We begin with an 88-residue minibinder that lays two helices against a relaxase/mobilization nuclease-like protein from Dyadobacter.

The target's sequence is: MIGKATLGSYAKGLIEYCYYDKHVSAKMRQRLDEQDVRGELVYIQNLGIKMHADGKLDLNYLINQFNSNHMQNTNLKKFMWHQSFSFAPGEKPGNETIAEISNEFAKEFGFEQNQMLVFKHEDSANLHFHIVANRIDFNGKNTSKHFHNWVFRRS

The starting design is: DYPKSPDEFDKKVIKLVFKGSIAEIRKLIKEGKLKEAEKKAEALLEVADKLKEYYKGKDPGFVERYLNGQKAVVEKLLKEVKEKLKKQ

Here is the predicted structure of the unmutated complex.
């Protein structure tokens, strides 16, 4: 299992990256209803959710909520925390395990009361999931802790 | 209760992965999905062995207190699955 963290300033780009096919960044500028959905939403925290008529996530509804909290503390430019976890080939924890890991992540890194999304990707030999968290809570406070690139090594 | 290092969080994640994966294997056995249960158990044994190798020089107590026991549980599940497959 390998874990990696990245900070960013662009909620739309990160959320679209986690939901749609990452191999076609030029295609990500095309109409979103024409793109293949890649990410399965397996955990959501402190966010409203809406679906389009075709059953796809309304990503703008999610993006606007992240940006709304960011507007309360625009001095923190890199308000998006992206945490990924990759598993070994053949290692496929279920959605409940991913949700438990995501909850422990929120406790460890200061996101218990913050907006958070978790997308699962199963499009290759390696299962991986992406945690998308707002570093800013509903009161405009940066609650995030301990930023660094943590990498769990397989021997 | 107040982990301040990556190593403590890593071990929490490892514990959650074993707990969840063993529960999934037991569920698959109960549902009669024995070939799926076998594949998951074999993959989890490989994970256990790689983690034991990684931690033997870094935290041998974690190997002794946790990883050895989890490997033994998975080995028993795999034996049960293989015996049930012979009867089909």
């Amino acid at each position: 299992m390998i874990g990696k963290a990245t900070l960013g300033s662009y909620a739309k780009g990160l959320i679209e990256y986690c939901y749609y096919d990452k191999h076609v960044s030029a295609k990500m500028r095309q109409r979103l209803d024409e793109q293949d959905v890649r990410g399965e939403l397996v955990y959501i925290q402190n966010l409203g959710i809406k679906m389009h008529a075709d059953g796809k996530l309304d990503l703008n509804y999610l993006i606007n909520q992240f940006n709304s909290n960011h507007m309360q503390n625009t001095n923190l430019k890199k308000f998006m925390w992206h945490q990924s976890f990759s598993f070994a080939p053949g290692e496929k924890p279920g959605n409940e395990t991913i949700a438990e890991i995501s909850n422990e992540f929120a406790k460890e890194f200061g996101f218990e009361q913050n907006q958070m999304l978790v997308f699962k990707h199963e499009d290759s030999a390696n299962l991986h999931f992406h945690i998308v968290a707002n570093r800013i809570d509903f009161n405009g406070k940066n609650t995030s802790k301990h930023f660094h690139n943590w990498v769990f090594r397989r021997s | 209760d107040y982990p301040k290092s990556p190593d403590e969080f890593d071990k929490k994640v490892i514990k959650l992965v074993f707990k969840g994966s063993i529960a999934e294997i037991r569920k698959l056995i109960k549902e009669g999905k024995l070939k799926e249960a076998e594949k998951k158990a074999e993959a989890l044994l490989e994970v256990a062995d790689k983690l034991k190798e990684y931690y033997k020089g870094k935290d041998p107590g974690f190997v002794e207190r946790y990883l050895n026991g989890q490997k033994a549980v998975v080995e028993k599940l795999l034996k049960e699955v293989k015996e049930k497959l012979k009867k089909q």

Every structure and binding effect here is a computed estimate, and it would take experiments to confirm it.

On the binder's first helix, F9 nestles among the target's F85, E104, F105, E108, F109 and W150. Further along, V13 and L16 meet the target's I101, and K19 forms a salt bridge with its E100. The second helix reaches the target's loop at G90 to K92 and its strand at R153. Each variant changes the best binder so far, which we call the working design.

Our first variant is P6→K, at a loop proline resting on the target's H148 and W150. Computed binding stays about level, so we keep proline. Lysine still touches W150 but leaves H148, suggesting that the histidine contact adds little.

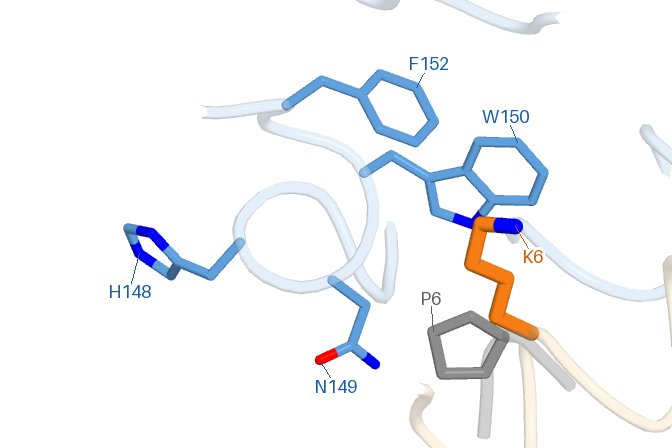
P6→K beside the target's H148 and W150, with the old side chain gray, the new one orange and target residues blue. Only one of the repeated predictions is pictured each time, with dashes for its possible hydrogen bonds; the description keeps to bonds found in a majority of the models.

Next, F9→L replaces the ring that sits among the target's F85, F105, F109 and W150. Computed binding goes down sharply, and the binder can no longer be placed with confidence. Leucine is hydrophobic too, but probably lacks the size and flat face to fill this aromatic site.

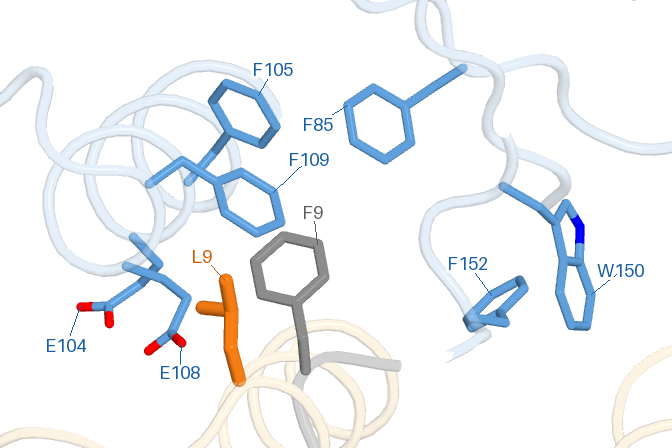
F9→L among the target's F85, F105, F109 and W150.

F9→H + E53→D changes that same ring, along with a second-helix glutamate that has no lasting target contact. The pair is expected to hurt badly, and no reliable pose emerges. Histidine may be too polar for these neighbours, though we cannot separate the two changes.

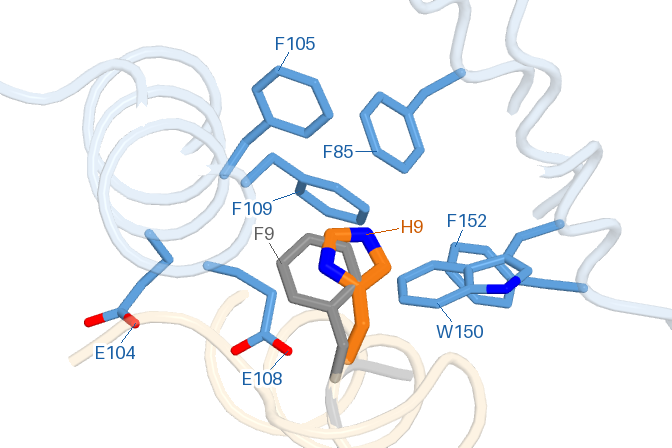
F9→H, overlaid on the earlier design's pose, near the target's F85, F105 and F109.

Now consider P6→I + V13→T. The proline lies against the target's H148 and W150, the valine against its M1 and I101. Computed binding goes far down, leaving the placement uncertain. Threonine would bring a hydroxyl into a greasy contact, a plausible cost, but the isoleucine could also contribute.

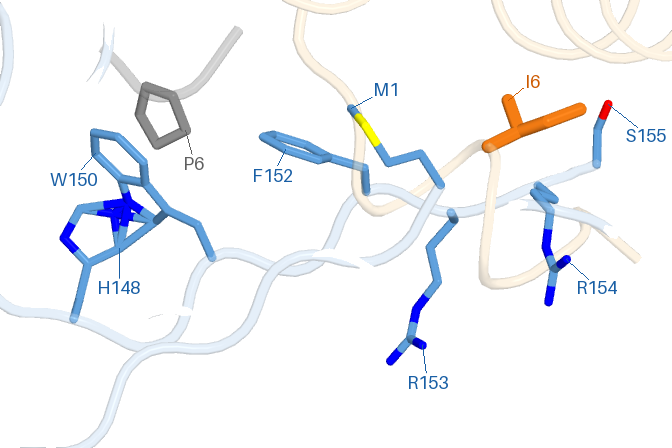
P6→I, overlaid on the earlier design's pose, near the target's H148, W150 and F152.

G20→A adds a methyl group where the first helix just grazes the target's T97. This is expected to hurt, and the prediction gives no dependable arrangement. Alanine usually suits a helix better than glycine, so the likely trouble is a lack of room.

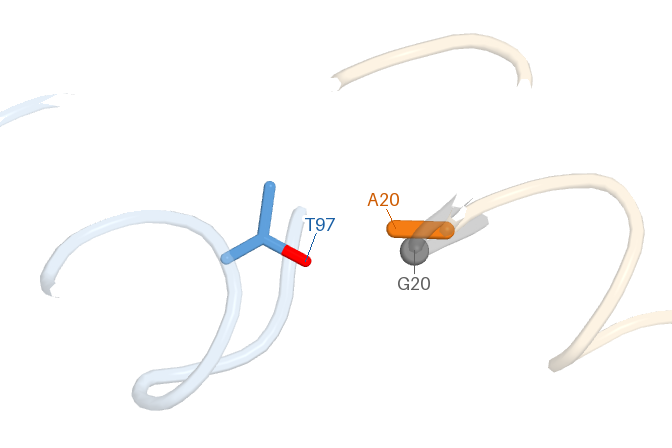
G20→A next to the target's T97.

In V17→A + K19→L, the valine lightly brushes the target's F87, E91, T97 and I101, while the lysine pairs with its E100. Computed binding goes down steeply, with no trustworthy pose to inspect. Leucine cannot make the salt bridge, and alanine may leave a gap; either could be responsible.

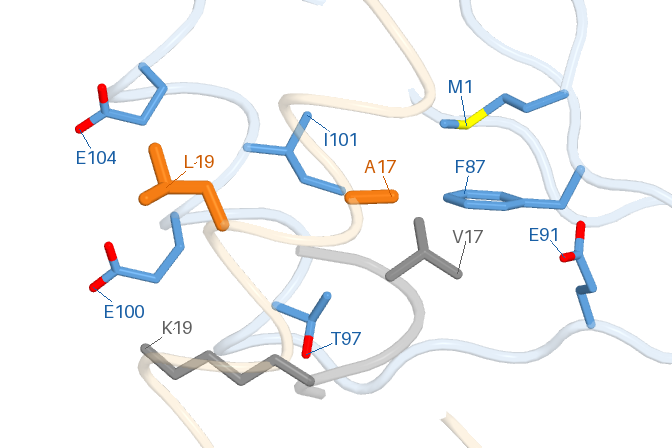
V17→A + K19→L with the target's F87, E91, T97, E100 and I101.

What about K12→Q, at a lysine that only skims the target's E104? It is expected to hurt a great deal, and the binder's position becomes unclear. So faint a contact hardly explains that, although a positive charge may be useful near the target's acidic E104 and E108.

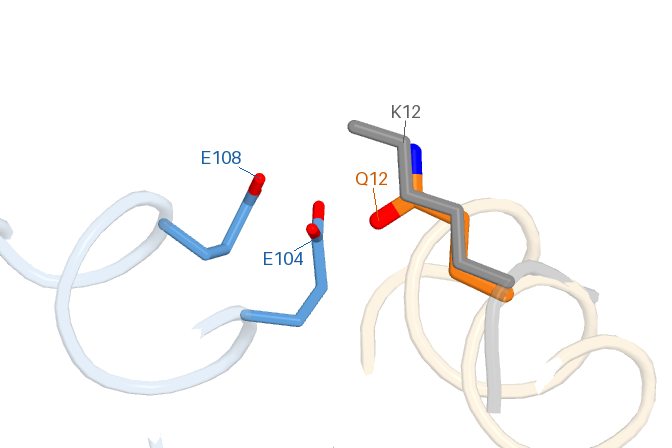
K12→Q near the target's E104 and E108.

On the second helix we have K40→V + E53→L. The lysine hydrogen-bonds to the backbone of the target's K92, and the glutamate has no regular partner on the target. Computed binding goes up, and this becomes the working design.

V40 now rests against the target's K92, and the binder shifts. Its V17 settles on the target's E91, its S21 hydrogen-bonds to the K92 backbone, and its E24 leans on K92, while its A43 leaves the target's G90. The gain may come from this new fit along the loop. L53 still makes no consistent contact, but could act through helix stability, so neither change gets sole credit.

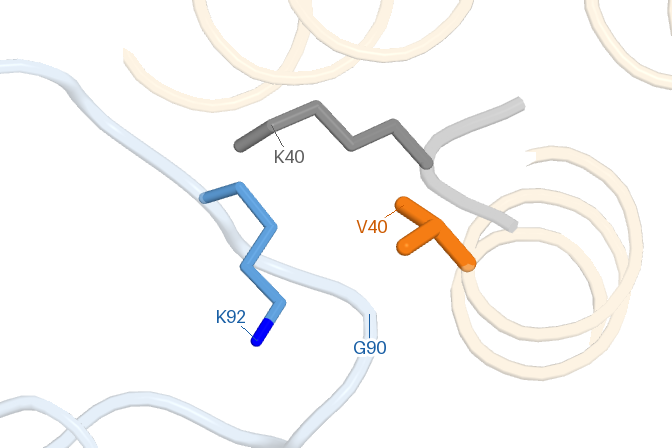
K40→V beside the target's G90 and K92.

D1→E lengthens the binder's first residue, which has a glancing contact with the target's R153. The change is expected to help, and we carry it forward. The glutamate finds no stable partner on the target, so the contacts leave this gain unexplained.

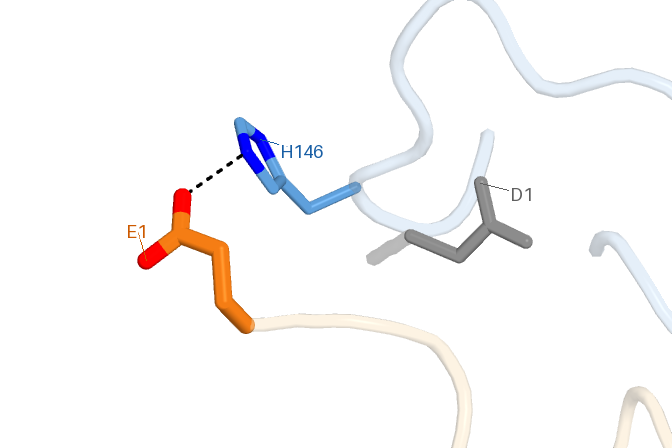
D1→E near the target's H146, with the old binder overlaid on the new pose.

Then comes F9→Y + L16→I. In the working design, F9 touches the target's E104, F105, E108 and F109, and L16 its E100 and I101. Computed binding goes down heavily, and no convincing pose remains. Tyrosine's hydroxyl may fit poorly, or isoleucine's branching near the backbone may disturb the helix's packing.

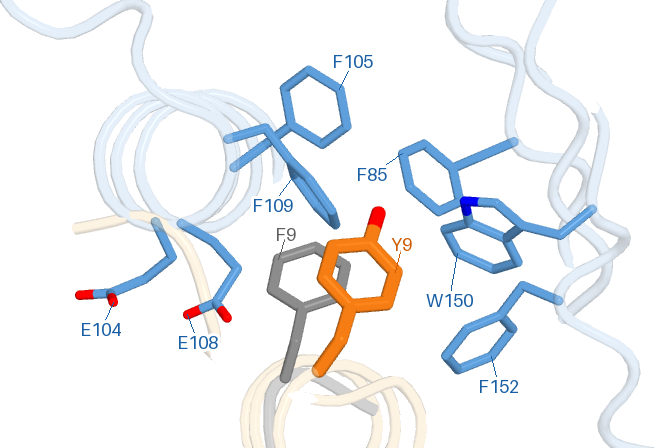
F9→Y, overlaid on the earlier design's pose, among the target's E104, F105, E108 and F109.

S5→D + E24→K alters a loop serine just within reach of the target's E108, and the glutamate lying on its K92. Together they are expected to hurt severely, and the placement is unresolved. Each would put like charges close together, so repulsion at either site is plausible.

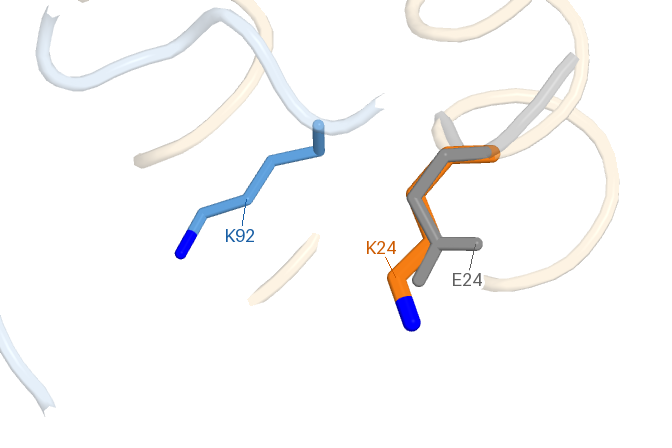
E24→K, overlaid on the earlier design's pose, beside the target's K92.

E1→D + G20→D restores aspartate at the binder's tip, currently without a firm contact, and replaces the glycine that grazes the target's K92, P93 and T97. Computed binding goes down a long way, with no secure pose. The first change undoes an earlier gain, and the second probably crowds a spot where even alanine was unfavorable.

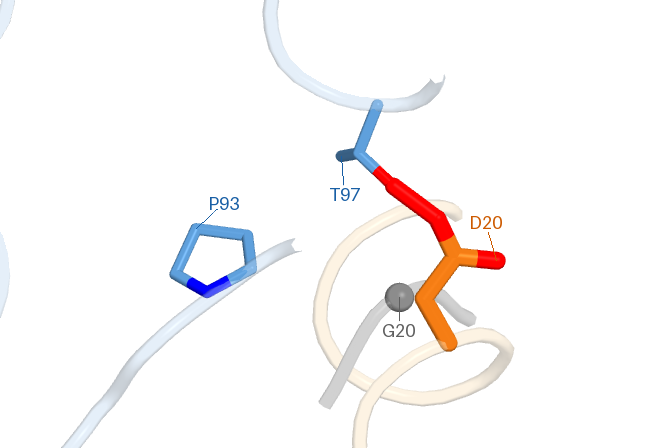
G20→D near the target's P93 and T97.

With K12→N we revisit a lysine that now forms a salt bridge with the target's E104. This is expected to hurt greatly, and the binder cannot be reliably positioned. Asparagine, like glutamine before it, is neutral and shorter, which suggests that lysine's charge and reach matter here.

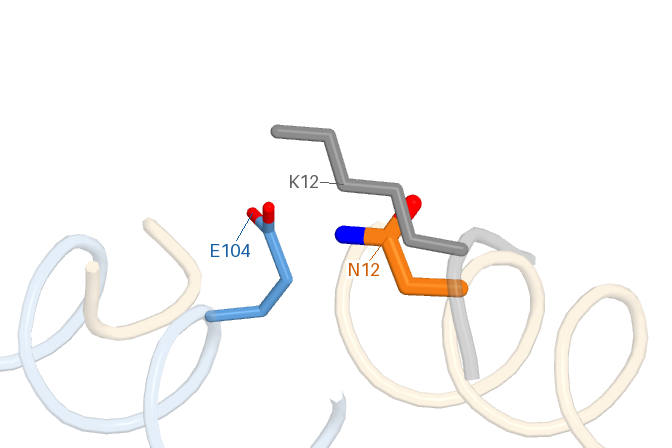
K12→N, overlaid on the earlier design's pose, next to the target's E104.

D10→I replaces an aspartate that touches the target's F152 and forms a salt bridge with its R154. Computed binding goes up substantially, and isoleucine joins the working design.

I10 lies against both of those residues, while the binder's D7 takes over the salt bridge to R154. The binder's V13 trades the target's F152 for F85, and its K19 again pairs with the target's E100. The likely advantage is a division of labour: isoleucine covers nonpolar surface, while a nearby aspartate balances the arginine's charge.

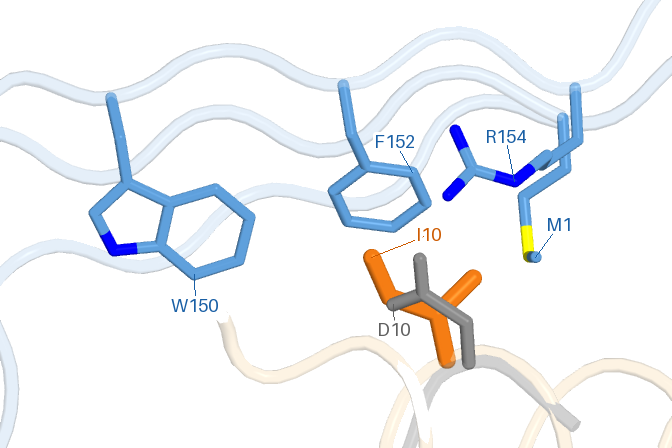
D10→I among the target's M1, W150, F152 and R154.

G20→K puts a long, positive side chain where glycine passes close to the target's K92 and T97. Computed binding goes down sharply, and no clear pose survives. Small, acidic and basic replacements have all appeared in poorer variants, which points to limited space more than to any one charge.

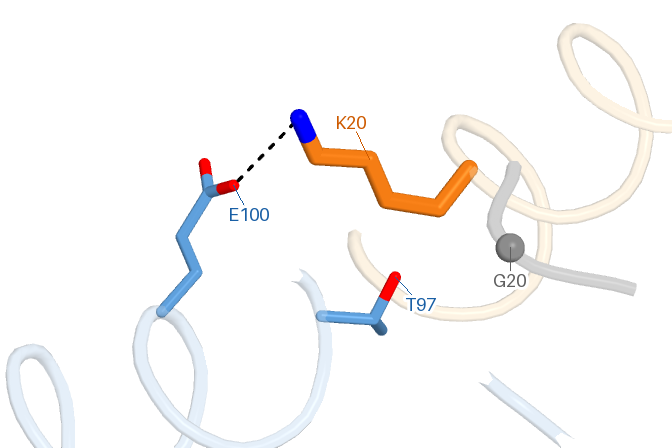
G20→K near the target's T97 and E100.

I10→F enlarges the side chain resting on the target's F152 and R154. It is expected to hurt considerably, so isoleucine stays. The ring touches the target's M1, F152 and R153, but R154 loses its salt bridge with the binder's D7 and its hydrogen bonds with the binder's Y54 and Y55. The extra bulk seems to disrupt the network around that arginine.

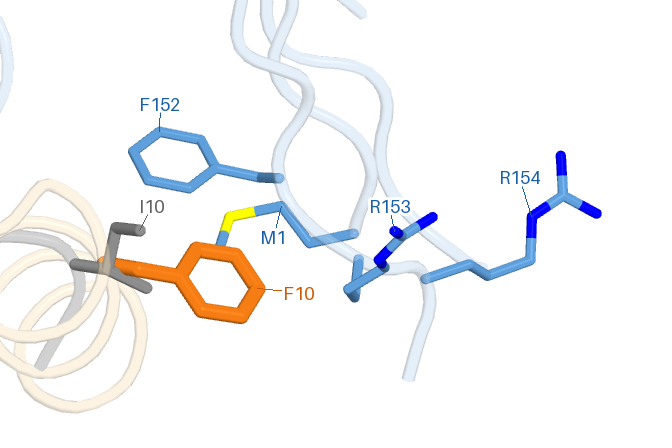
I10→F among the target's M1, F152, R153 and R154.

V13→A trims the valine that meets the target's M1, F85 and I101. Computed binding goes far down. Alanine keeps only M1, and the binder's D7, I10 and I14 all lose the target's R154. Valine probably both fills a hydrophobic space and holds the helix where its neighbours can make their contacts.

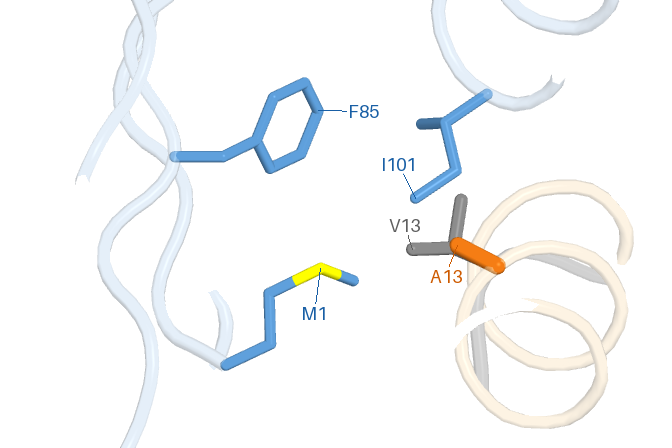
V13→A with the target's M1, F85 and I101.

The best design overall therefore carries D1→E + D10→I + K40→V + E53→L. Its computed binding is far above that of the start, and its interface is predicted with confidence.

Its sequence is: EYPKSPDEFIKKVIKLVFKGSIAEIRKLIKEGKLKEAEKVAEALLEVADKLKLYYKGKDPGFVERYLNGQKAVVEKLLKEVKEKLKKQ

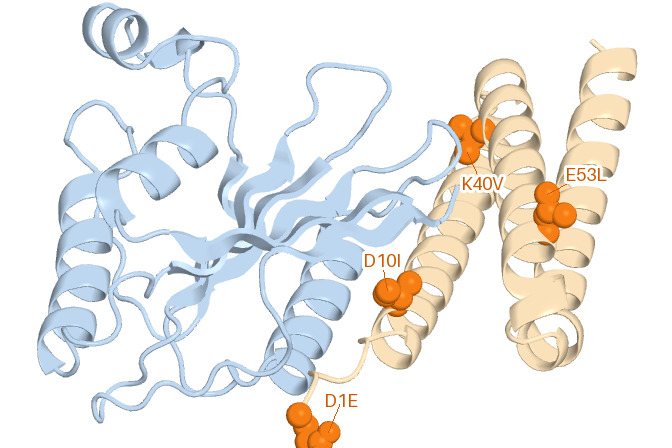
The whole final complex, with the target pale blue, the binder pale orange and side chains that differ from the start as orange spheres.

So what does this target want from a binder? The predictions favor a closely fitted hydrophobic stripe along the first helix: phenylalanine at 9 for the target's F85, F105 and F109, isoleucine at 10 for its F152 and R154, and valine at 13 for its M1, F85 and I101. The binder's L16 and V17 extend the stripe, though neither was changed alone.

Around it, they favor lysine at 12 facing the target's E104 and, on less direct evidence, lysine at 19 facing its E100. The binder's D7, Y54 and Y55 hold the target's R154, while the binder's S21, E24 and V40 meet the target's loop at K92. Glutamate at 1 is preferred to aspartate, for no visible reason.

The predictions argue against a smaller or more polar residue at 9, a bulky ring at 10, a neutral amide at 12 and a trimmed side chain at 13. And at 20, where the helix appears to have little room, they favor keeping glycine.